The target was a glyoxalase-like domain-containing protein.

Target sequence: MSEQWSLTVDCARPRELAVFWCLALGYVPAAPPEGFATWEAWQTHFKVPEDEWDDGAFIEDPDGVQPGVSFLKVPEPKVVKNRMHFDIRVGGGRQEPSEMRWPQVQAVVDKLVAAGGTLLRVDESNGTPDHLTMADPEGNEFDVL

Starting binder sequence: MRRKYTLRAFDADTGEEYDITDIHLTPRLRNRILQAAYSSPQKAYVLYTDEDGKRVLIVVEHE

Backbone model:
Amino acid sequence: MSEQWSLTVDCARPRELAVFWCLALGYVPAAPPEGFATWEAWQTHFKVPEDEWDDGAFIEDPDGVQPGVSFLKVPEPKVVKNRMHFDIRVGGGRQEPSEMRWPQVQAVVDKLVAAGGTLLRVDESNGTPDHLTMADPEGNEFDVL
Amino acid sequence: MRRKYTLRAFDADTGEEYDITDIHLTPRLRNRILQAAYSSPQKAYVLYTDEDGKRVLIVVEHE
């Protein structure tokens, strides 16, 4: 039996980074727990200091299938390459040829660049494009394939 | 899908229940609680050491 897991992304600006990753993953901001109409109501109820309200964000798969991702403000800036990264698998079937997927991959990359991501390089395998390497708005590298 | 849940806090060593609203839900602790609430179908536990060195158990229960 496998263990349950989830992901936390340490960052400087959790709310802004969460918006980018909702777009990248097709995720939505997590709703507050039942009984609270807003996150502000939840935070007020639990006496969370207002200056800590924006120090976290949580996003979820609207279909409830894939794990949630959270963003946590940390004081340390990113100074080296991230040692873990997402692979964003664009489009349809896992069995489709790369040339059928490539226009969809390009469209996703264009959308993410417009949202503040950076295209770093096109990575090739045997002389043909295999995936694109991007950075999110805080410089965290990830692949689109 | 939103799920109703409760948070209760206990001294992990003595079992004394604390008023949950007296617990400082730091960003790191909130992160752990919310991750547990959204990933667990019924019940989850978060064990941590507070600023005073006390071991605290947060229990997350879904309905």
């Amino acid at each position: 039996m496998s263990e349950q897991w989830s992901l936390t992304v340490d960052c400087a600006r959790p709310r802004e980074l969460a918006v980018f990753w909702c777009l990248a993953l097709g995720y939505v901001p997590a709703a507050p727990p039942e009984g609270f109409a807003t996150w502000e109501a939840w935070q007020t109820h639990f006496k969370v200091p207002e200056d800590e309200w924006d120090d976290g964000a949580f996003i979820e798969d609207p279909d409830g299938v894939q794990p949630g991702v959270s963003f946590l403000k940390v004081p340390e800036p990113k100074v080296v390459k991230n040692r873990m990264h997402f692979d964003i698998r664009v489009g349809g079937g896992r069995q489709e040829p790369s040339e059928m997927r490539w226009p969809q991959v390009q469209a996703v990359v264009d959308k993410l660049v417009a949202a503040g991501g950076t295209l770093l390089r096109v990575d090739e395998s045997n002389g043909t494009p295999d995936h694109l390497t991007m950075a999110d708005p805080e410089g965290n590298e990830f692949d689109v394939l | 899908m939103r799920r109703k849940y409760t948070l209760r806090a206990f001294d992990a060593d003595t079992g004394e229940e604390y008023d949950i609203t007296d617990i400082h839900l730091t960003p790191r602790l909130r992160n752990r609680i919310l991750q547990a609430a959204y990933s667990s179908p019924q019940k989850a536990y978060v064990l941590y050491t507070d600023e005073d060195g006390k071991r605290v158990l947060i229990v997350v229960e879904h309905e």

All structures and binding effects described here were predicted by computation, and none was measured.

## Step 1: Gln35

Mutating binder glutamine 35 to arginine was predicted to destabilize the complex. From the binder's helix, Gln35 had hydrogen-bonded to target Ser6, Ser70 and the Leu7 backbone. The variant could not be placed reliably, suggesting that a long, charged side chain fitted this polar site poorly. The starting design remained the running best.

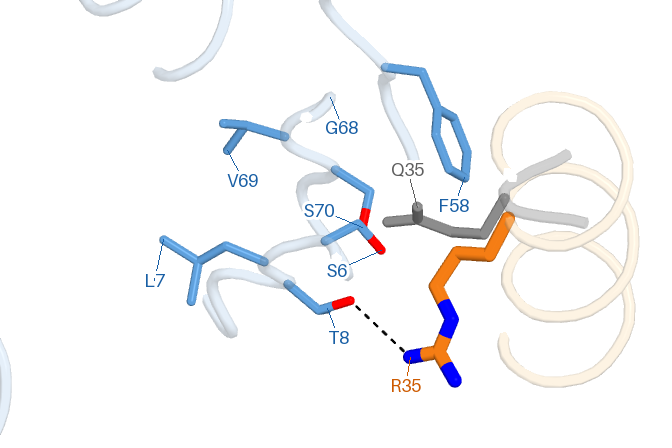
Binder glutamine 35 (gray) to arginine (orange), with target residues in blue, including Ser6, Leu7 and Ser70. Here and below, any dashes link polar atoms that lie close in one sampled model; the text goes by what most predictions agree on, which may be fewer bonds.

## Step 2: Arg3

Changing binder arginine 3 to lysine left the score essentially unchanged. Either residue in this loop only grazed target Pro33 and Glu34, so there was little to gain or lose. The mutation was not kept.

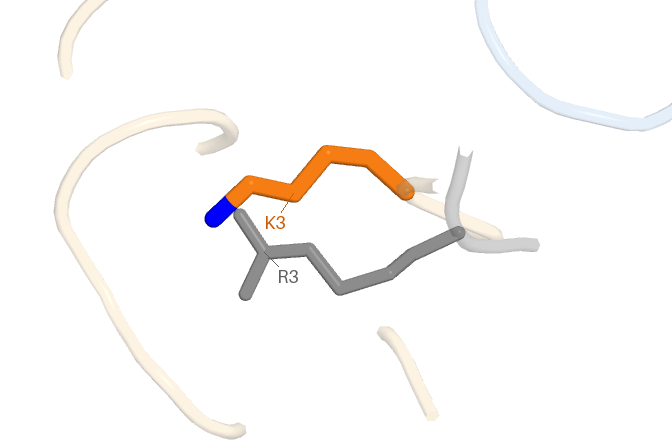
Binder arginine 3 to lysine, with no target residue near enough to be drawn.

## Step 3: Asn31

Asparagine 31 to phenylalanine, in the binder's helix, was inferior by the score and was discarded. Asn31 had hydrogen-bonded to target Thr8 and Ser70. A phenyl ring adds bulk and cannot replace those bonds, which may explain why no dependable binding arrangement emerged.

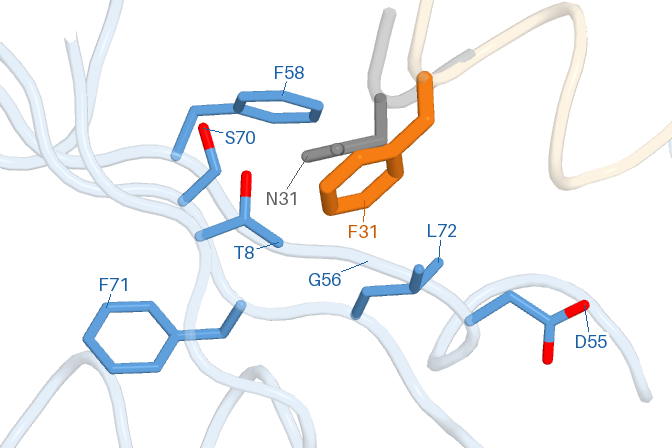
Binder asparagine 31 to phenylalanine, with target Thr8, Phe58, Ser70 and Leu72.

## Step 4: Thr21

The binder loop mutation threonine 21 to tyrosine was roughly neutral by the score and was not retained. Threonine had rested against target Lys47, whereas tyrosine lay against His45 and Phe46 and hydrogen-bonded to His45. The exchange apparently brought no net benefit.

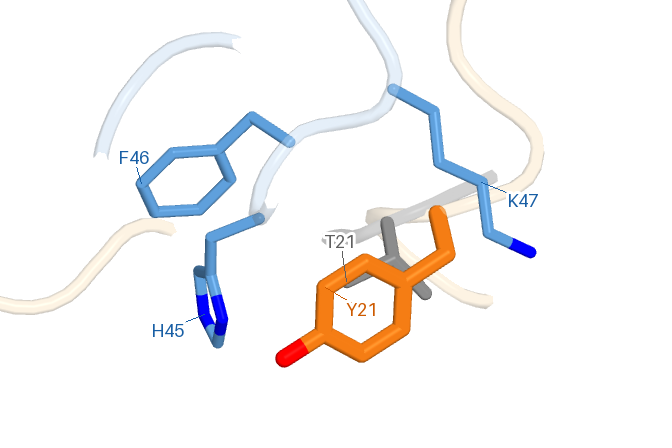
Binder threonine 21 to tyrosine, with target His45, Phe46 and Lys47.

## Step 5: Arg30

Shortening binder arginine 30 to alanine was predicted to destabilize the complex. The arginine had reached from the helix to lie against target Trp42 and Val48 and hydrogen-bond to the Glu52 backbone. The variant's placement was uncertain, plausibly because a methyl group could supply neither interaction. Arg30 stayed.

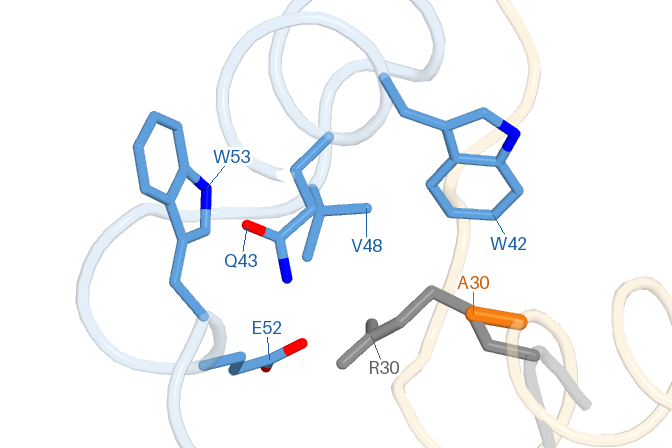
Binder arginine 30 to alanine, with target Trp42, Val48 and Glu52.

## Step 6: Gln35

Mutating binder glutamine 35 to asparagine gave a design superior by the score. The shorter amide kept the hydrogen bond to target Ser70 and bonded to Thr8 in place of Ser6 and the Leu7 backbone. Its reach probably better matched the distance from the helix to these hydroxyls. The Asn35 design became the running best.

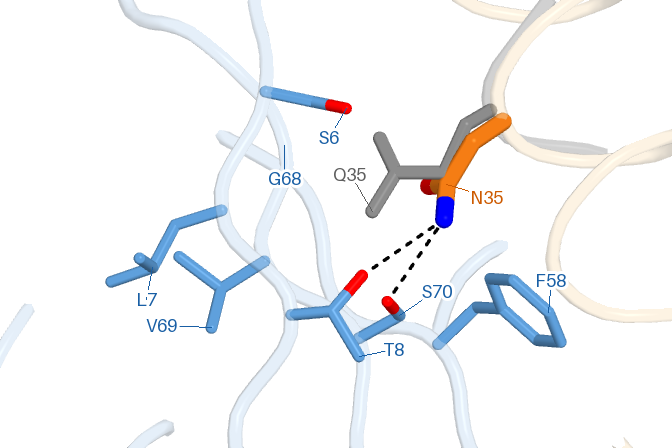
Binder glutamine 35 to asparagine, with target Ser6, Leu7, Thr8 and Ser70.

## Step 7: Arg3 and Pro41

Two binder loop mutations, arginine 3 to lysine and proline 41 to valine, were together predicted to stabilize the complex. Lys3, like arginine, only brushed target Glu34. Val41 lightly touched target Gln4, where proline had made no lasting contact. Elsewhere, binder Arg2 gained packing and a salt bridge with target Glu34, and binder Arg30 gained a salt bridge with target Glu52.

The benefit may therefore have been indirect. Lys3 alone had been neutral in the starting design, but Val41 was not tested alone, so neither could be given sole credit. Both were carried forward.

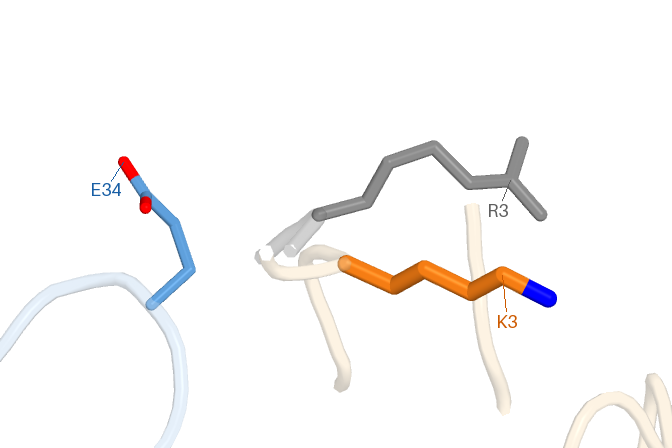
Binder arginine 3 to lysine, with target Glu34.

## Step 8: Arg30

With binder arginine 30 changed to methionine, the design was far inferior by the score and had no trustworthy bound position. Arg30 had contacted target Trp42 and Val48 and held Glu52 through a backbone hydrogen bond and a salt bridge. Methionine is long but lacks the charged guanidinium group, so hydrophobic reach alone seemed insufficient. The mutation was dropped.

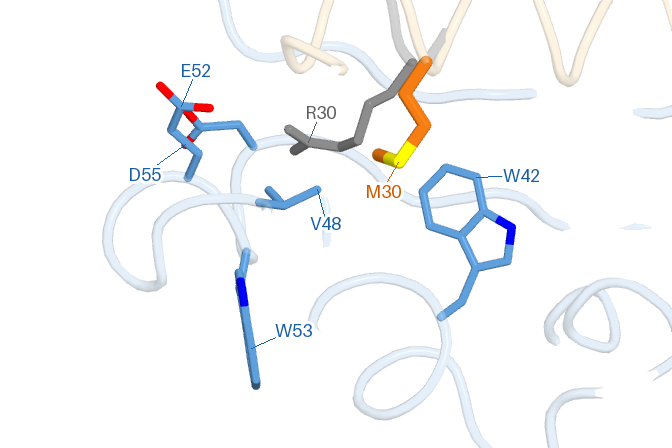
Binder arginine 30 to methionine, with target Trp42, Val48, Glu52 and Asp55.

## Step 9: Tyr5

Tyrosine 5 to phenylalanine, in the binder's first strand, was predicted to stabilize the complex greatly. The ring stayed against target Pro33, while the hydrogen bond to target Trp42 disappeared with the hydroxyl. Binder Arg2 and Val41 gained packing with target Pro32 and Gln4, respectively. The salt bridges from step 7 were lost, as was a contact between binder Leu34 and target Pro33.

A fully nonpolar ring may have suited the proline and aromatic surroundings better, although the contacts did not explain the size of the gain. Phe5 joined the running best.

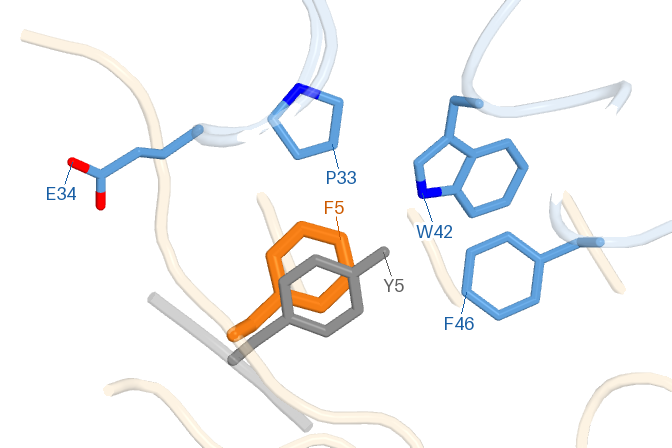
Binder tyrosine 5 to phenylalanine, with target Pro33, Glu34, Trp42 and Phe46.

## Step 10: Tyr38

Tyrosine 38 to phenylalanine, in the binder's helix, was predicted to destabilize the complex. The ring still met target Ala30 and Trp39 and added Phe58, but lost its hydrogen bond to the Ala31 backbone. Binder Arg2 and Lys3 also lost contacts with the target loop carrying Glu34 and Phe36. New packing between binder Thr21 and target His45 did not compensate, nor did the restored salt bridge from binder Arg30 to target Glu52. This hydroxyl appeared to help secure the target loop, and Tyr38 was retained.

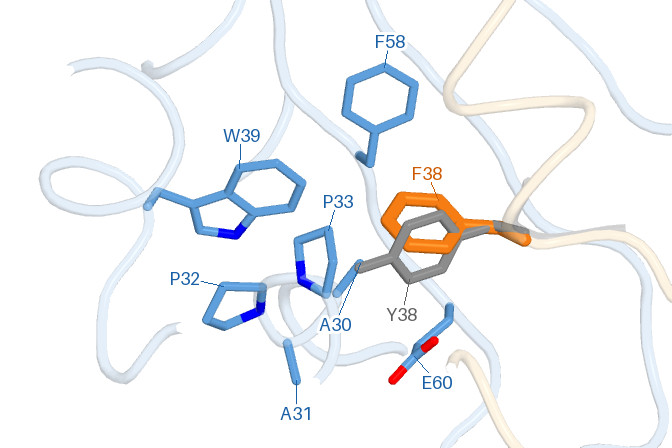
Binder tyrosine 38 to phenylalanine, with target Ala30, Ala31, Trp39 and Phe58.

## Step 11: Leu34

Binder leucine 34 to isoleucine made no appreciable difference to the score. At this helix position, both isomers nestled against target Trp39, Trp42 and Phe58, suggesting that the aromatic patch tolerated either branching pattern. The running best kept leucine.

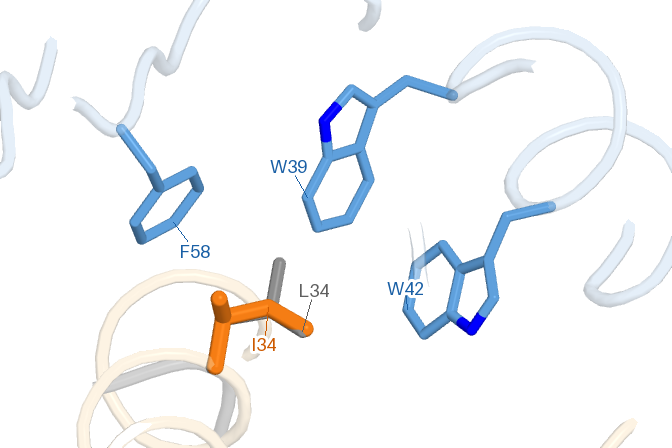
Binder leucine 34 to isoleucine, with target Trp39, Trp42 and Phe58.

## Step 12: Arg30

Binder arginine 30 to methionine, now in the Phe5 design, was far inferior by the score and was rejected. Methionine still touched target Trp42 but lost Val48 and the hydrogen bond to the Glu52 backbone, while binder Thr21 gained contact with target Phe46. Because Arg30 had no salt bridge in this running best, its value probably extended beyond charge pairing to packing and backbone recognition.

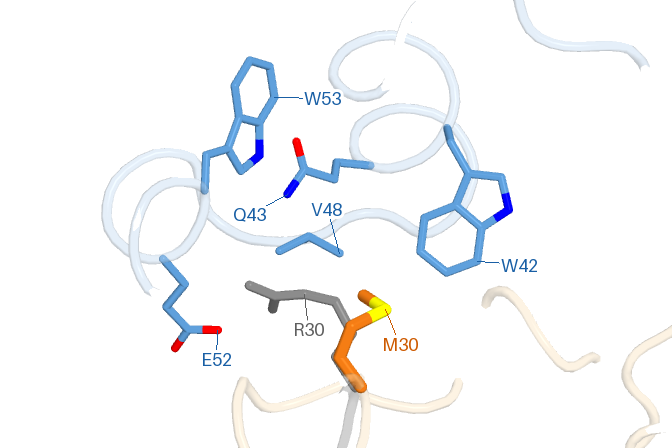
Binder arginine 30 to methionine, with target Trp42, Gln43, Val48 and Glu52.

## Step 13: Arg2 and Arg30

Combining binder arginine 2 to lysine with arginine 30 to glutamate was predicted to destabilize the complex severely. Arg2, in the N-terminal loop, had lain against target Pro32 and Glu34 and hydrogen-bonded to the Pro32 and Phe36 backbones, whereas Lys2 made no persistent contact. Glu30 traded arginine's interactions for a hydrogen bond to target Trp42.

Binder Leu25 gained packing with target Trp42 and Val48, but binder Thr21, His24 and Ser40 lost their links to target Lys47, Glu52 and Gln4, respectively. Repulsion between Glu30 and target Glu52 was plausible, although the mutations' effects could not be separated. Neither was kept.

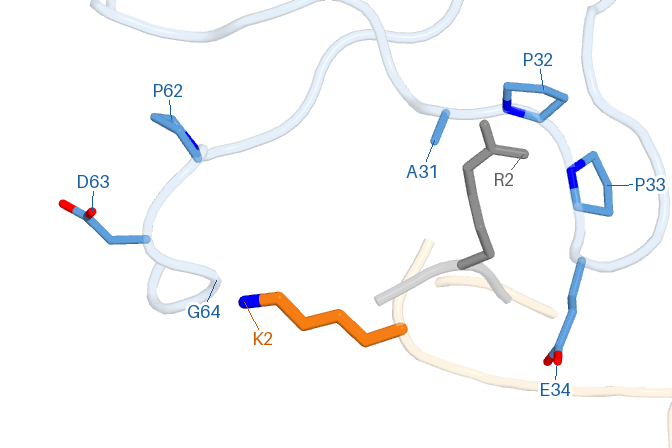
Binder arginine 2 to lysine, with target Ala31, Pro32, Pro33 and Glu34.

## Step 14: His24

Histidine 24 to arginine, in a binder loop, scored about level with the running best and was not adopted. Contact with target Pro49 persisted, and the hydrogen bond to Glu52 became a salt bridge. Binder Thr21 shifted from target Lys47 to His45, binder Leu25 reached target Trp42, and binder Arg30 bonded to target Gln43. The cost of desolvating a charge may have offset these gains.

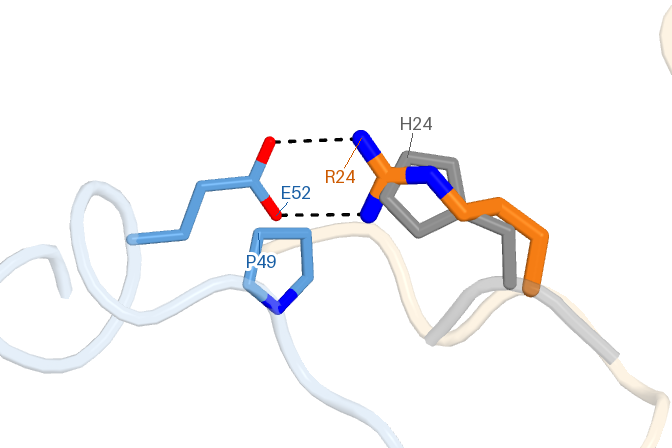
Binder histidine 24 to arginine, with target Pro49 and Glu52.

## Step 15: Arg2

Changing binder arginine 2 to valine produced a design inferior by the score. Valine only skimmed target Ala31, Pro32 and Glu34, without arginine's close packing or its hydrogen bonds to the Pro32 and Phe36 backbones. Gripping this loop seemed to require length and suitably arranged hydrogen-bond donors. Arg2 stayed.

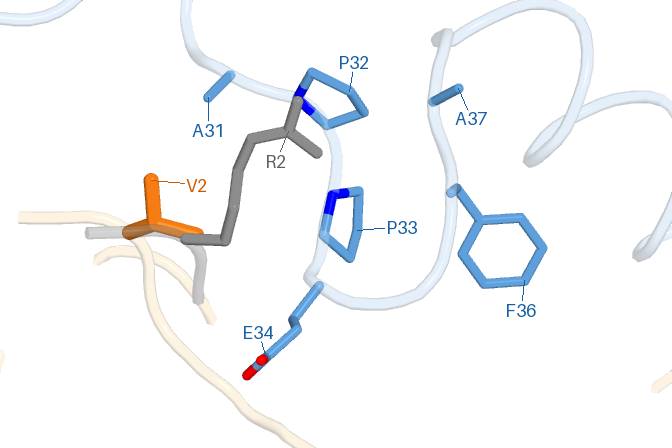
Binder arginine 2 to valine, with target Pro32, Glu34 and Phe36.

## Step 16: Leu25 and Asn35

Binder leucine 25 to phenylalanine and asparagine 35 to phenylalanine were jointly predicted to destabilize the complex strongly. Leu25, in a loop, had leaned on target Phe46, and Asn35 had hydrogen-bonded to target Thr8 and Ser70. No reliable bound model was obtained. Lost hydrogen bonds or crowding by either ring could have been responsible, and both mutations were discarded.

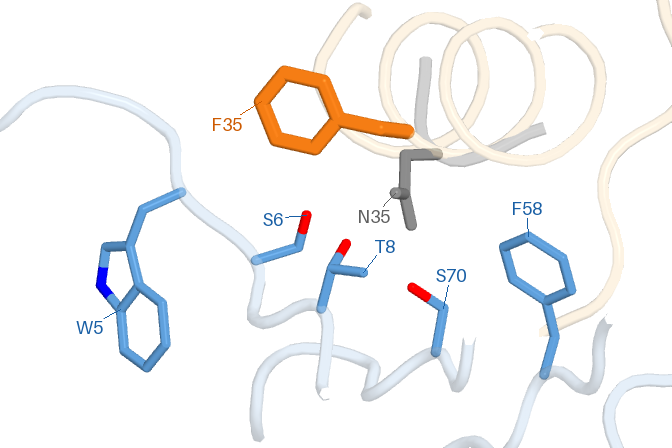
Binder asparagine 35 to phenylalanine, overlaid on the earlier design's pose, with target Ser6, Thr8, Phe58 and Ser70.

## Final design

The best design overall came from step 9 and was far superior to the start by the score. It carried arginine 3 to lysine, tyrosine 5 to phenylalanine, glutamine 35 to asparagine and proline 41 to valine, and its interface was predicted with confidence.

Final binder sequence: MRKKFTLRAFDADTGEEYDITDIHLTPRLRNRILNAAYSSVQKAYVLYTDEDGKRVLIVVEHE

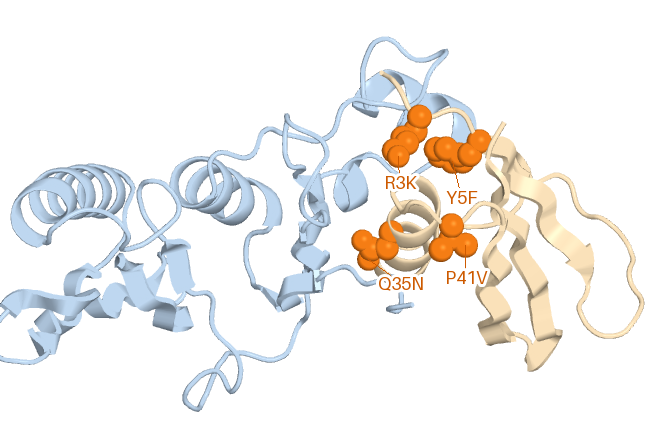
The whole final complex, with the target pale blue, the binder pale orange and side chains that differ from the start as orange spheres.

## What the predictions favored

The binder's helix carried much of the modelled interface. The predictions favored short amides at positions 31 and 35 facing target Thr8 and Ser70, and leucine or isoleucine at 34 against target Trp39, Trp42 and Phe58. They also favored arginine at 30, spanning target Trp42, Val48 and the Glu52 backbone, and tyrosine at 38, bonded to the target Ala31 backbone.

Outside the helix, they favored phenylalanine at binder position 5 against target Pro33, and arginine at 2 to engage the backbone of the same target loop. Binder Leu7, Ile20 and Leu25 gave target Phe46 hydrophobic cover, though none was tested alone. Binder positions 3, 21 and 24 tolerated the substitutions tried.

The predictions argued against replacing binder Arg30, placing bulky residues at 31 or 35, putting a short nonpolar residue at 2, or removing the Tyr38 hydroxyl. Polar contacts had to be judged site by site: an added salt bridge at 24 brought no gain, and the hydroxyl favored at 38 was disfavored at 5.